# Editing a nanobody against an FMN reductase-like protein

The surface this nanobody covers is a largely hydrophobic stretch of helix and the loops beside it, with charged side chains around the edges. It belongs to an NADPH-dependent FMN reductase-like domain-containing protein from Gammaproteobacteria. All structures and binding outcomes here are computed, not measured.

The target sequence: MQAMRDALLDGAGAPEIDDVEARALSPFDAAPEDVLAAEALILMTPENLGYMSGALKDFFDRSYYPCLERTQGKPYALVIRAGTDGTGTRRGVETIVTGLRWRAIQEPLICRGEWRPEFVDQCRELGMLVAAGLEAGVF

The starting nanobody: EVQLQASGGGLVQAGGSLRLSCAASRSVVGFFRMGWYRQAPGKQRELVASIDRYGKLNYPDSVKGRFAISRDNAENTVYLQMNSLKPEDTAVYYCNTEFSPFYQFWGQGTQVTVSS

Structure prediction before any mutation:
């Protein structure tokens, strides 16, 4: 997970992109104020027992109602690191963000199976694309 | 907001050539998929050329070998070179930028008319 997070930050900091600041927070440290301040979110979770991490669920439990009706339209991307499937995790996250009326930037990036270097490259690309979209005013 | 300005359309004789330009208001051309589409009266809009950020090109068989998409990232402009034009190429031509299927932006069209 750390290599994928670092790749997201590296992509978002690409020299071709100006005026975009990317920050990574543990879900335990993130608060509703961080959601309100952010122009876009990248949600990243392993699949634990067919679901999102306890950390991400804790963030949503603390943040759902403070963000409800205040963050509609917030652009987000979803990254899942799953052993075989990822569909339970995807469904769980999508149920919550649909209730918050956040807007998917693209299809979730689901990195399945044994570790592959391509997972890092995909995360770097996603970070770059989100940052480029912000700079260009896509969102 | 991303805005796209298509230009370069006009009247041309069959067998002739025409070059369309699409200027973007933001620095998008090097990062996003850029495409040219056309729509003839009574027909569905169809793709005629696309280029992704890696430079991968895509053309339908109807124009392959005759049309060429290119880009100038420094000028934030994408081009469509149209050669060996046929009357069936007559249409309004539109450029588009696609961040993802969820985020697409379209320019106003430019008319291309190919006379026999």
């Amino acid at each position: 997970m750390q290599a994928m997070r670092d790749a997201l930050l590296d992509g978002a900091g690409a020299p071709e992109i100006d005026d975009v600041e990317a920050r990574a927070l543990s879900p335990f440290d993130a608060a509703p104020e961080d959601v309100l301040a952010a122009e876009a979110l990248i949600l990243m979770t392993p699949e634990n027992l067919g679901y999102m991490s306890g950390a991400l669920k804790d963030f949503f439990d603390r943040s759902y109602y403070p963000c409800l009706e205040r963050t509609q339209g917030k652009p987000y991307a979803l990254v899942i690191r799953a052993g075989t499937d990822g569909t339970g995790t995807r469904r769980g996250v999508e149920t919550i963000v649909t209730g918050l009326r956040w807007r998917a930037i693209q299809e979730p990036l689901i990195c399945r199976g044994e570790w592959r270097p391509e997972f890092v490259d995909q995360c770097r690309e996603l970070g770059m694309l989100v940052a480029a979209g912000l700079e260009a005013g896509v969102f | 907001e991303v805005q796209l300005q298509a230009s370069g359309g006009g009247l041309v004789q069959a067998g002739g050539s025409l070059r369309l330009s699409c200027a973007a208001s933001r620095s998008v051309v090097g990062f996003f998929r850029m495409g040219w589409y056309r729509q003839a009266p009574g027909k569905q809009r169809e793709l005629v050329a696309s280029i992704d950020r890696y430079g991968k090109l895509n053309y339908p068989d109807s124009v392959k070998g005759r049309f060429a998409i290119s880009r100038d990232n420094a000028e934030n402009t994408v081009y469509l070179q149209m050669n060996s034009l046929k009357p069936e190429d007559t249409a309004v031509y539109y450029c588009n930028t696609e961040f993802s299927p969820f985020y697409q932006f379209w320019g106003q069209g430019t008319q291309v008319t190919v006379s026999s």

Residues are numbered sequentially along each chain, not by an antibody scheme. Each round edits the best design so far, called the parent sequence, and compares the result with it.

1. Is a variant with Phe31Tyr and Arg53Phe predicted to bind more strongly than the parent sequence? No, more weakly. In the parent, CDR1's Phe31 rests against target Glu16, Ile17, Met128 and Ala132, while CDR2's Arg53 forms a salt bridge with target Glu125. Phenylalanine cannot supply that charge, but the variant has no reliable pose, and either edit could be responsible.

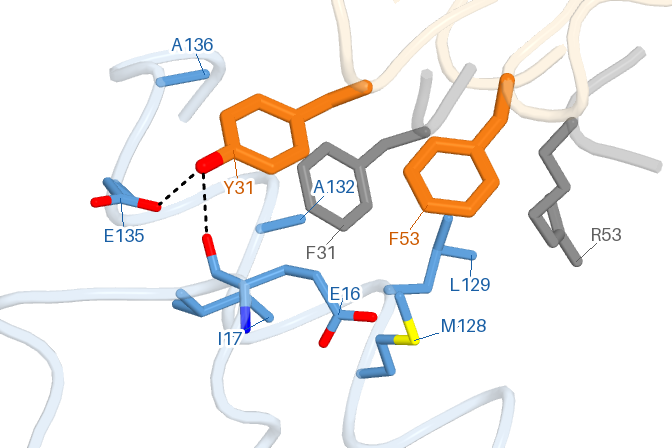
Phe31Tyr and Arg53Phe near target Glu16, Ile17, Met128 and Leu129, with old side chains gray, new ones orange and target residues blue. Each close-up shows one of several predicted models, with close polar atoms joined by dashes; the text counts only contacts that most of the models share.

2. After Phe102Tyr, does predicted binding go down? No, it stays about level. Phe102, in CDR3, lies along target Ala104, Ile105 and Gln106, and its backbone hydrogen-bonds to target Arg103. Tyrosine keeps the ring, which may explain the tolerance, though its placement is uncertain. The parent stays.

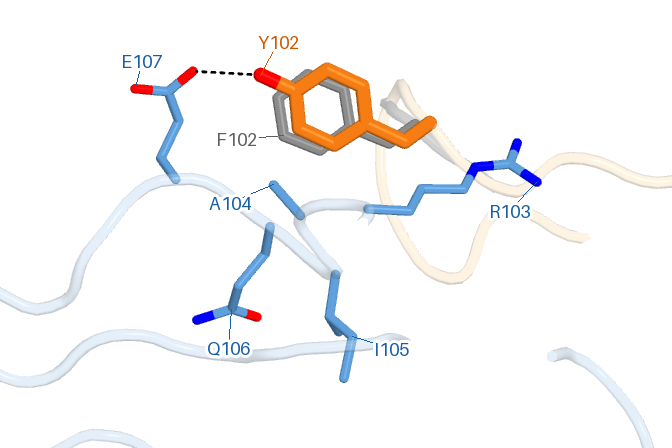
Phe102Tyr beside target residues Arg103 through Glu107.

3. What do Phe31Gly and Tyr103Trp do to modelled binding? They weaken it. The binder's Tyr103, in CDR3, hydrogen-bonds to the target's Arg103 and nestles against Ile105, Val138 and Phe139. Tryptophan adds bulk there while glycine strips away the ring at 31. No dependable pose emerges, and the two effects cannot be separated.

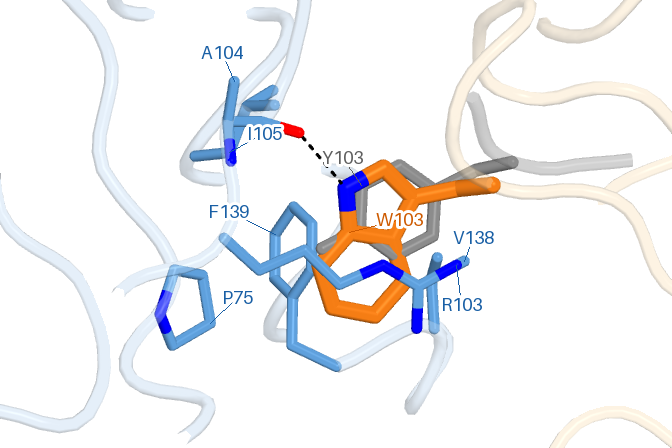
Tyr103Trp among target Arg103, Ile105, Val138 and Phe139.

4. Would Phe99Trp with Ser100Ile be a step backward? Yes, predicted binding worsens. CDR3's Phe99 sits among target Ile105, Leu129, Gly133, Val138 and Phe139, and Ser100 hydrogen-bonds to the backbone of Ile105. A larger ring might crowd the site, and isoleucine has no polar group to offer, but without a trustworthy pose both are guesses.

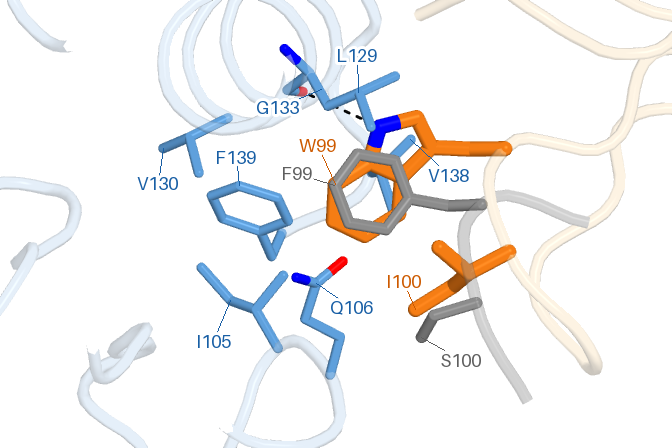
Phe99Trp and Ser100Ile near target Ile105, Gln106, Leu129 and Phe139.

5. Suppose Tyr103Lys is introduced. Is binding predicted to drop? Yes, it is. The new contacts are unresolved, but lysine would replace a flat ring with a flexible, positive chain beside the target's positive Arg103. That seems a poor match for both the arginine and its hydrophobic neighbors.

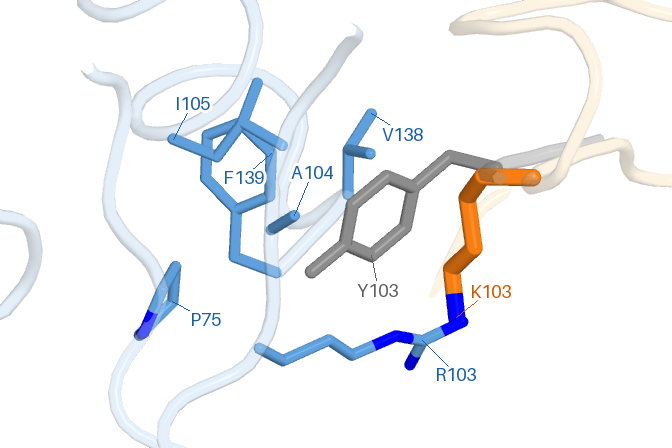
Tyr103Lys laid onto the parent's pose, near target Arg103, Ile105, Val138 and Phe139.

6. Might a variant with Arg53Ser and Phe102His be expected to bind more poorly? Yes, poorer binding is expected. Serine cannot form the salt bridge to target Glu125, and histidine brings a smaller, more polar ring to the loop around target Ile105. The pose is uncertain, and neither edit can be singled out.

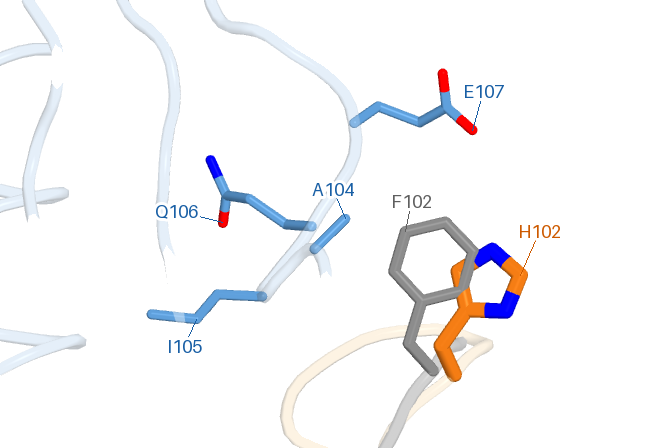
Phe102His laid onto the parent's pose, beside target Ala104, Ile105 and Gln106.

7. Do Arg26Tyr and Tyr103Val make a stronger predicted binder? No, a weaker one. Arg26, in CDR1, touches only target Ala136, whereas Tyr103 provides both packing and a hydrogen bond. That makes valine the likelier culprit, although this pair, with no convincing pose, cannot establish it.

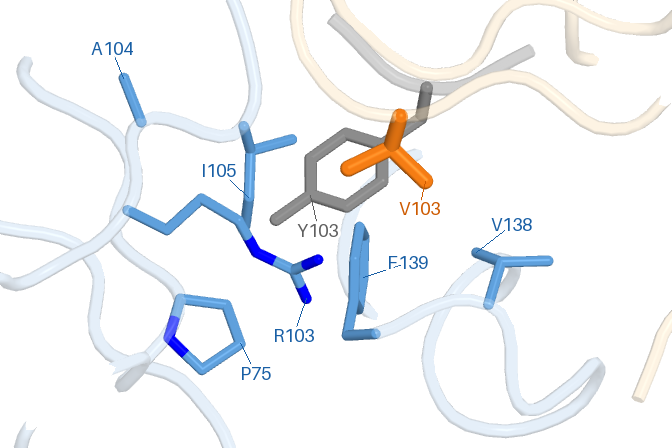
Tyr103Val near target Arg103, Ile105, Val138 and Phe139.

8. With Phe32Ala and Ser100Gly, does computed binding fall? Yes, it falls. CDR1's Phe32 covers target Ala132 and Val138, and Ser100 meets target Ile105 and Gln106. Both edits remove side-chain atoms, and glycine may also loosen CDR3. The model cannot place this variant firmly, so their shares of the loss are unknown.

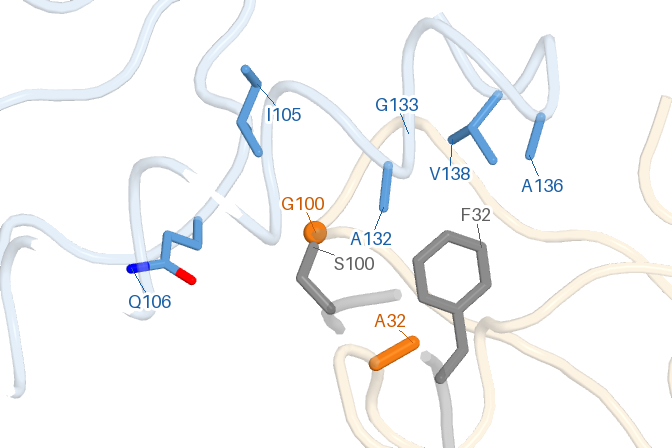
Phe32Ala and Ser100Gly near target Ile105, Gln106, Ala132 and Val138.

9. What does Tyr54Lys do to predicted binding? Nothing notable; it holds steady. Tyr54, in CDR2, leans on target Glu125 and hydrogen-bonds to it. Lysine only grazes that glutamate despite its complementary charge, while binder Phe32 picks up contact with target Leu129. The tyrosine's bond appears dispensable, but the edit brings no gain and is set aside.

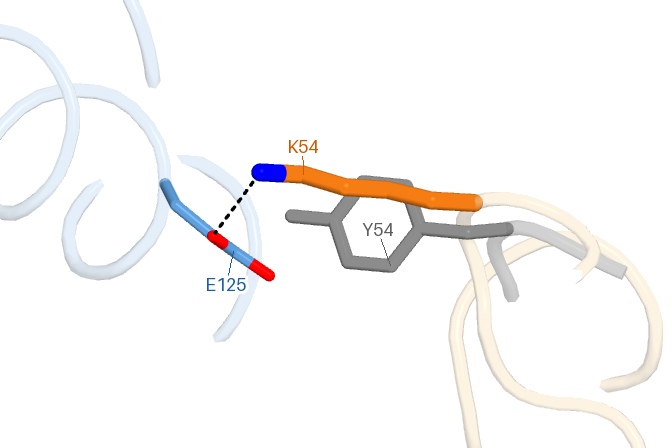
Tyr54Lys beside target Glu125.

10. Would Tyr103Arg set this binder back? Yes, modelled binding gets worse. Arginine can donate hydrogen bonds, but like lysine it would put a positive charge next to the target's Arg103 and take the aromatic ring away from Ile105, Val138 and Phe139. That reading is an inference, since no clear pose is found.

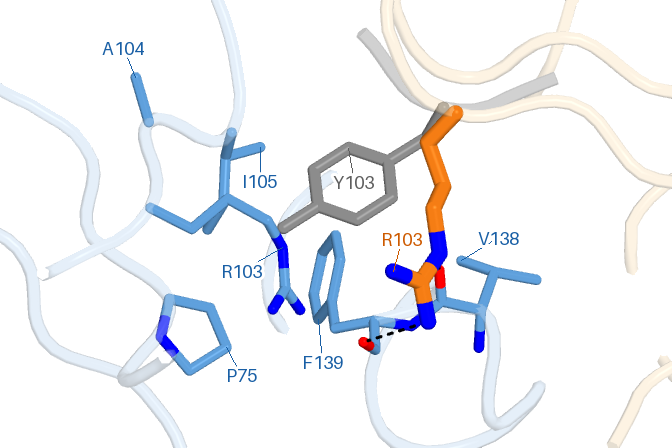
Tyr103Arg among target Arg103, Ile105, Val138 and Phe139.

11. Assume Arg53Gly is made. Should we expect binding to drop? Yes, a drop is predicted. Glycine gives up the salt bridge to target Glu125 and the side chain that lies against Leu129. The pose is unsettled, but this lone edit suggests that Arg53 matters, consistent with rounds 1 and 6.

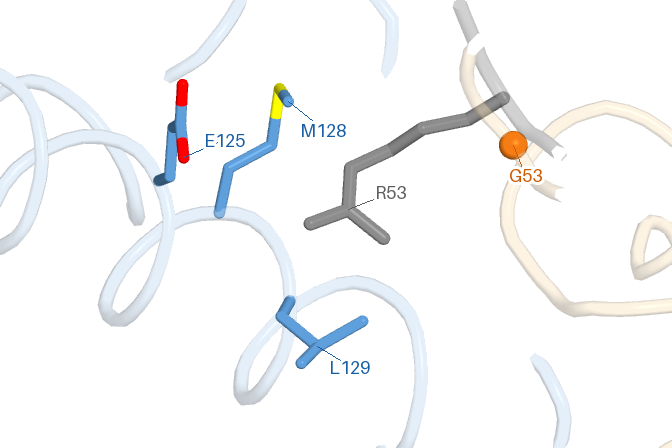
Arg53Gly near target Glu125, Met128 and Leu129.

12. Might Phe31Ser with Phe32Trp bind the target less well? Yes, that is the prediction. The parent's neighboring phenylalanines meet over target Ala132. These edits make one small and polar and the other bulkier, plausibly spoiling their joint fit, though no reliable structure shows how.

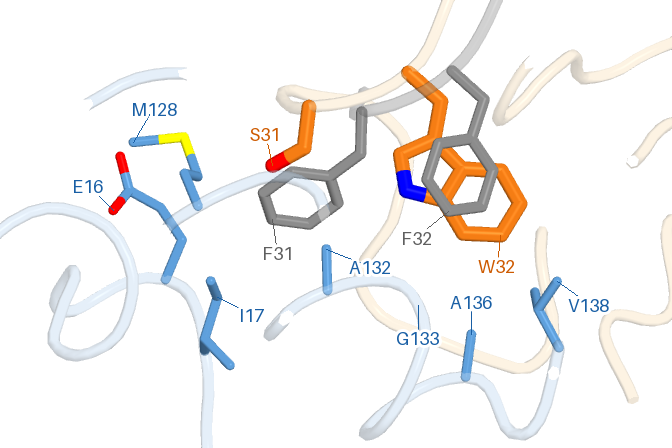
Phe31Ser and Phe32Trp near target Ile17, Met128, Ala132 and Val138.

13. Is the variant with Phe31His and Phe32Tyr expected to bind more tightly? No, less tightly. Both positions keep a ring, but each gains polar atoms facing a mostly hydrophobic patch that includes target Met128 and Ala132. Burying those atoms may be costly, although the pose is doubtful and neither edit is tested alone.

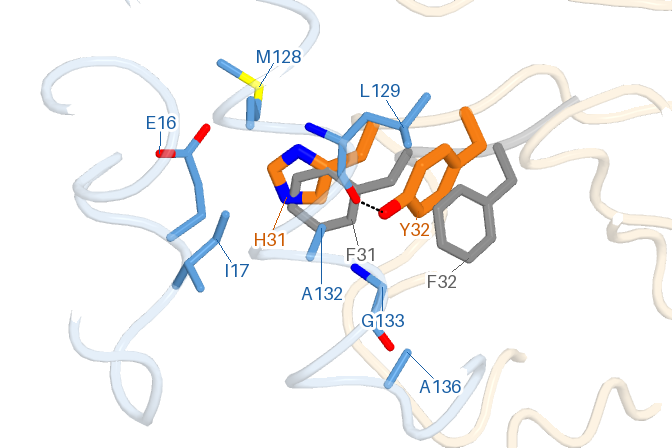
Phe31His and Phe32Tyr near target Ile17, Met128, Ala132 and Ala136.

14. Does predicted binding decline after Arg26Lys? No, it is about the same. Lysine rests against target Ala136 just as arginine does, so either long, positive side chain seems adequate here. The parent keeps its arginine.

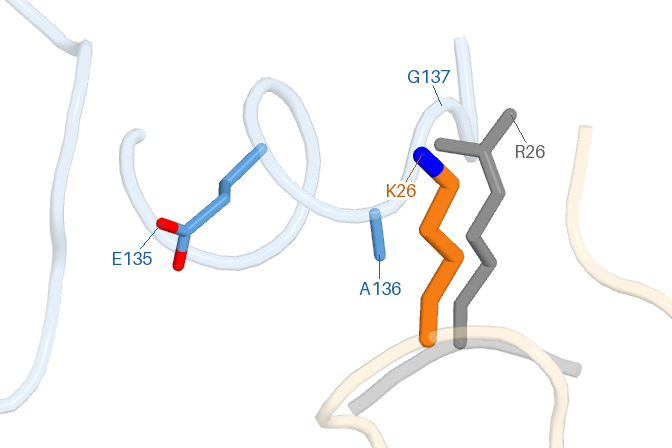
Arg26Lys beside target Glu135, Ala136 and Gly137.

15. What do Arg26Lys and Tyr103Arg together do to computed binding? They weaken it, and the pose becomes uncertain. Alone, Arg26Lys is roughly neutral and Tyr103Arg is unfavorable, so the loss probably comes from removing the tyrosine that meets target Arg103 and its hydrophobic neighbors.

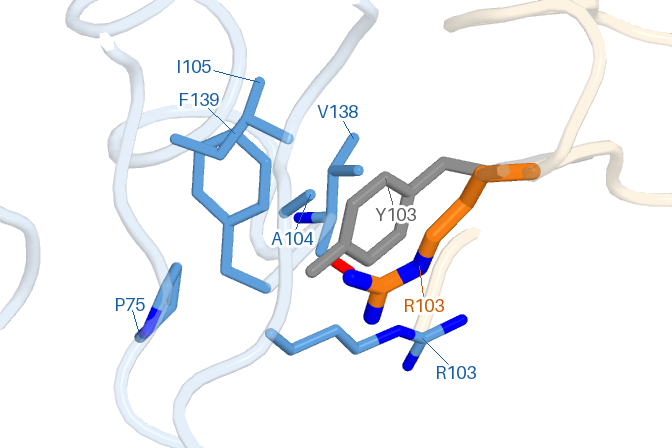
Tyr103Arg laid onto the parent's pose, near target Arg103, Ile105, Val138 and Phe139.

16. Would Gly30Leu be a step backward? No, it is predicted to be a large step forward. Gly30, in CDR1, makes no consistent contact, whereas leucine lies against target Glu16, presumably along its carbon stem. Binder Arg26 moves from target Ala136 to Glu16, hydrogen-bonding to its backbone, and binder Val2 reaches target Val138. Binder Tyr54 loses its packing against Glu125. Leucine may both add contact surface and steady a loop that glycine leaves flexible. This variant becomes the parent sequence.

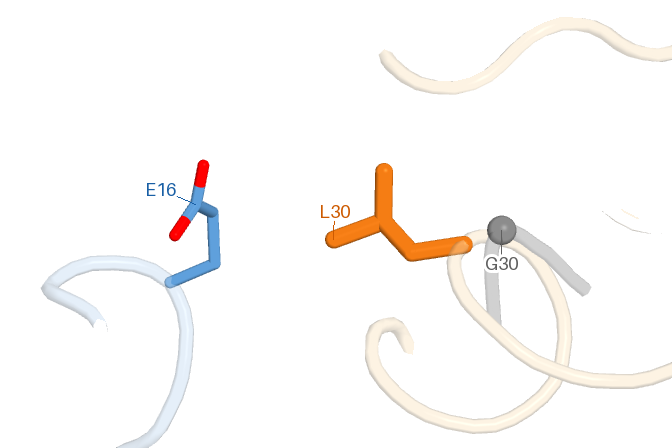
Gly30Leu beside target Glu16.

17. Suppose Phe99Leu and Ser100Asn are added. Is binding predicted to drop? No, it is predicted to rise. Leucine keeps target Leu129 and Phe139 but gives up Ile105, Gly133 and Val138. Asparagine preserves the hydrogen bond to the Ile105 backbone while losing Gln106. Elsewhere, binder Arg53 meets target Met128, Arg26 regains Ala136 and loses its bond to Glu16, and Val2 lets go of Ala136 and Val138. These contacts do not readily explain the gain, and neither edit can claim it alone. Both join Leu30 in the parent sequence.

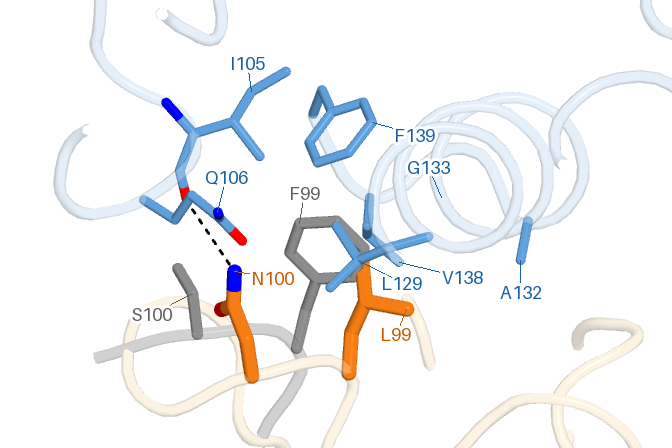
Phe99Leu and Ser100Asn near target Ile105, Gln106, Leu129 and Phe139.

18. Might Tyr103Val be expected to bind more poorly than this parent? Yes, far poorer binding is expected. Valine reaches only target Val138, losing the hydrogen bond to Arg103 and the contacts with Ile105 and Phe139. Binder Phe102 also comes away from target Ala104 and Ile105, suggesting that the tyrosine helps seat its neighbor. The edit is dropped.

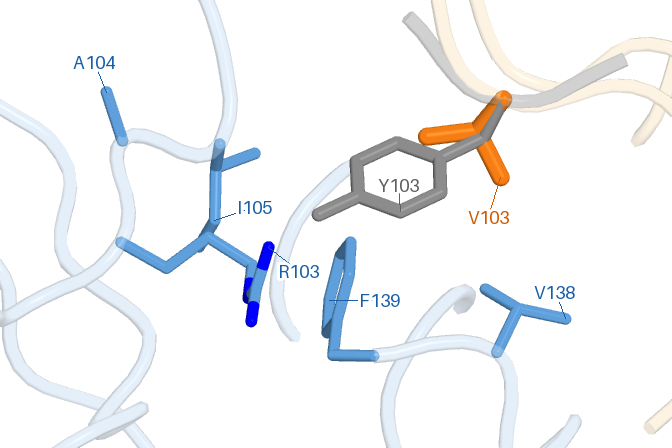
Tyr103Val among target Arg103, Ala104, Ile105, Val138 and Phe139.

The best design comes from round 17 and carries Gly30Leu, Phe99Leu and Ser100Asn. It is predicted to bind far better than the starting nanobody, with moderate confidence in the modelled interface.

Its sequence: EVQLQASGGGLVQAGGSLRLSCAASRSVVLFFRMGWYRQAPGKQRELVASIDRYGKLNYPDSVKGRFAISRDNAENTVYLQMNSLKPEDTAVYYCNTELNPFYQFWGQGTQVTVSS

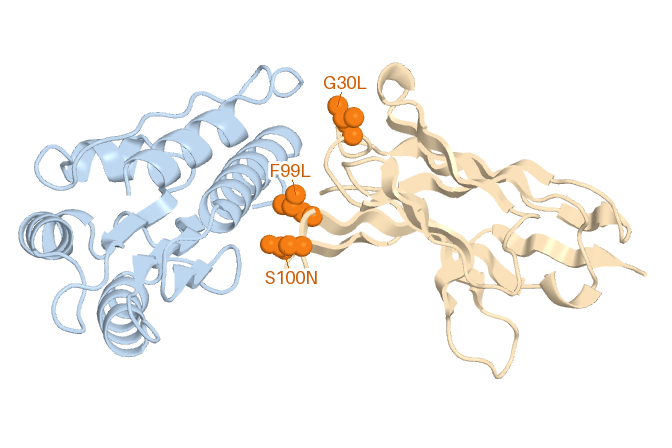
The final complex, with the target pale blue, the binder pale orange and side chains that differ from the start as orange spheres.

So what does this target want? The predictions favor tyrosine at binder position 103, where it packs against target Ile105, Val138 and Phe139 and hydrogen-bonds to Arg103. They also favor arginine at 53, paired with target Glu125, and leucine over glycine at 30, against target Glu16. Phenylalanines at binder 31 and 32 cover the hydrophobic patch around target Ala132, and leucine at 99 goes well with asparagine at 100, which bonds to the target's Ile105 backbone. The evidence at those four positions comes only from paired edits.

There is some freedom at binder positions 26, 54 and 102, where lysine, lysine and tyrosine respectively leave the starting design's predicted binding about level. The predictions argue against short or positive side chains at 103 and against removing the arginine at 53. More tentatively, they discourage shrinking the rings at 31 and 32 or making them polar, and pairing a bulkier ring at 99 with a nonpolar residue at 100.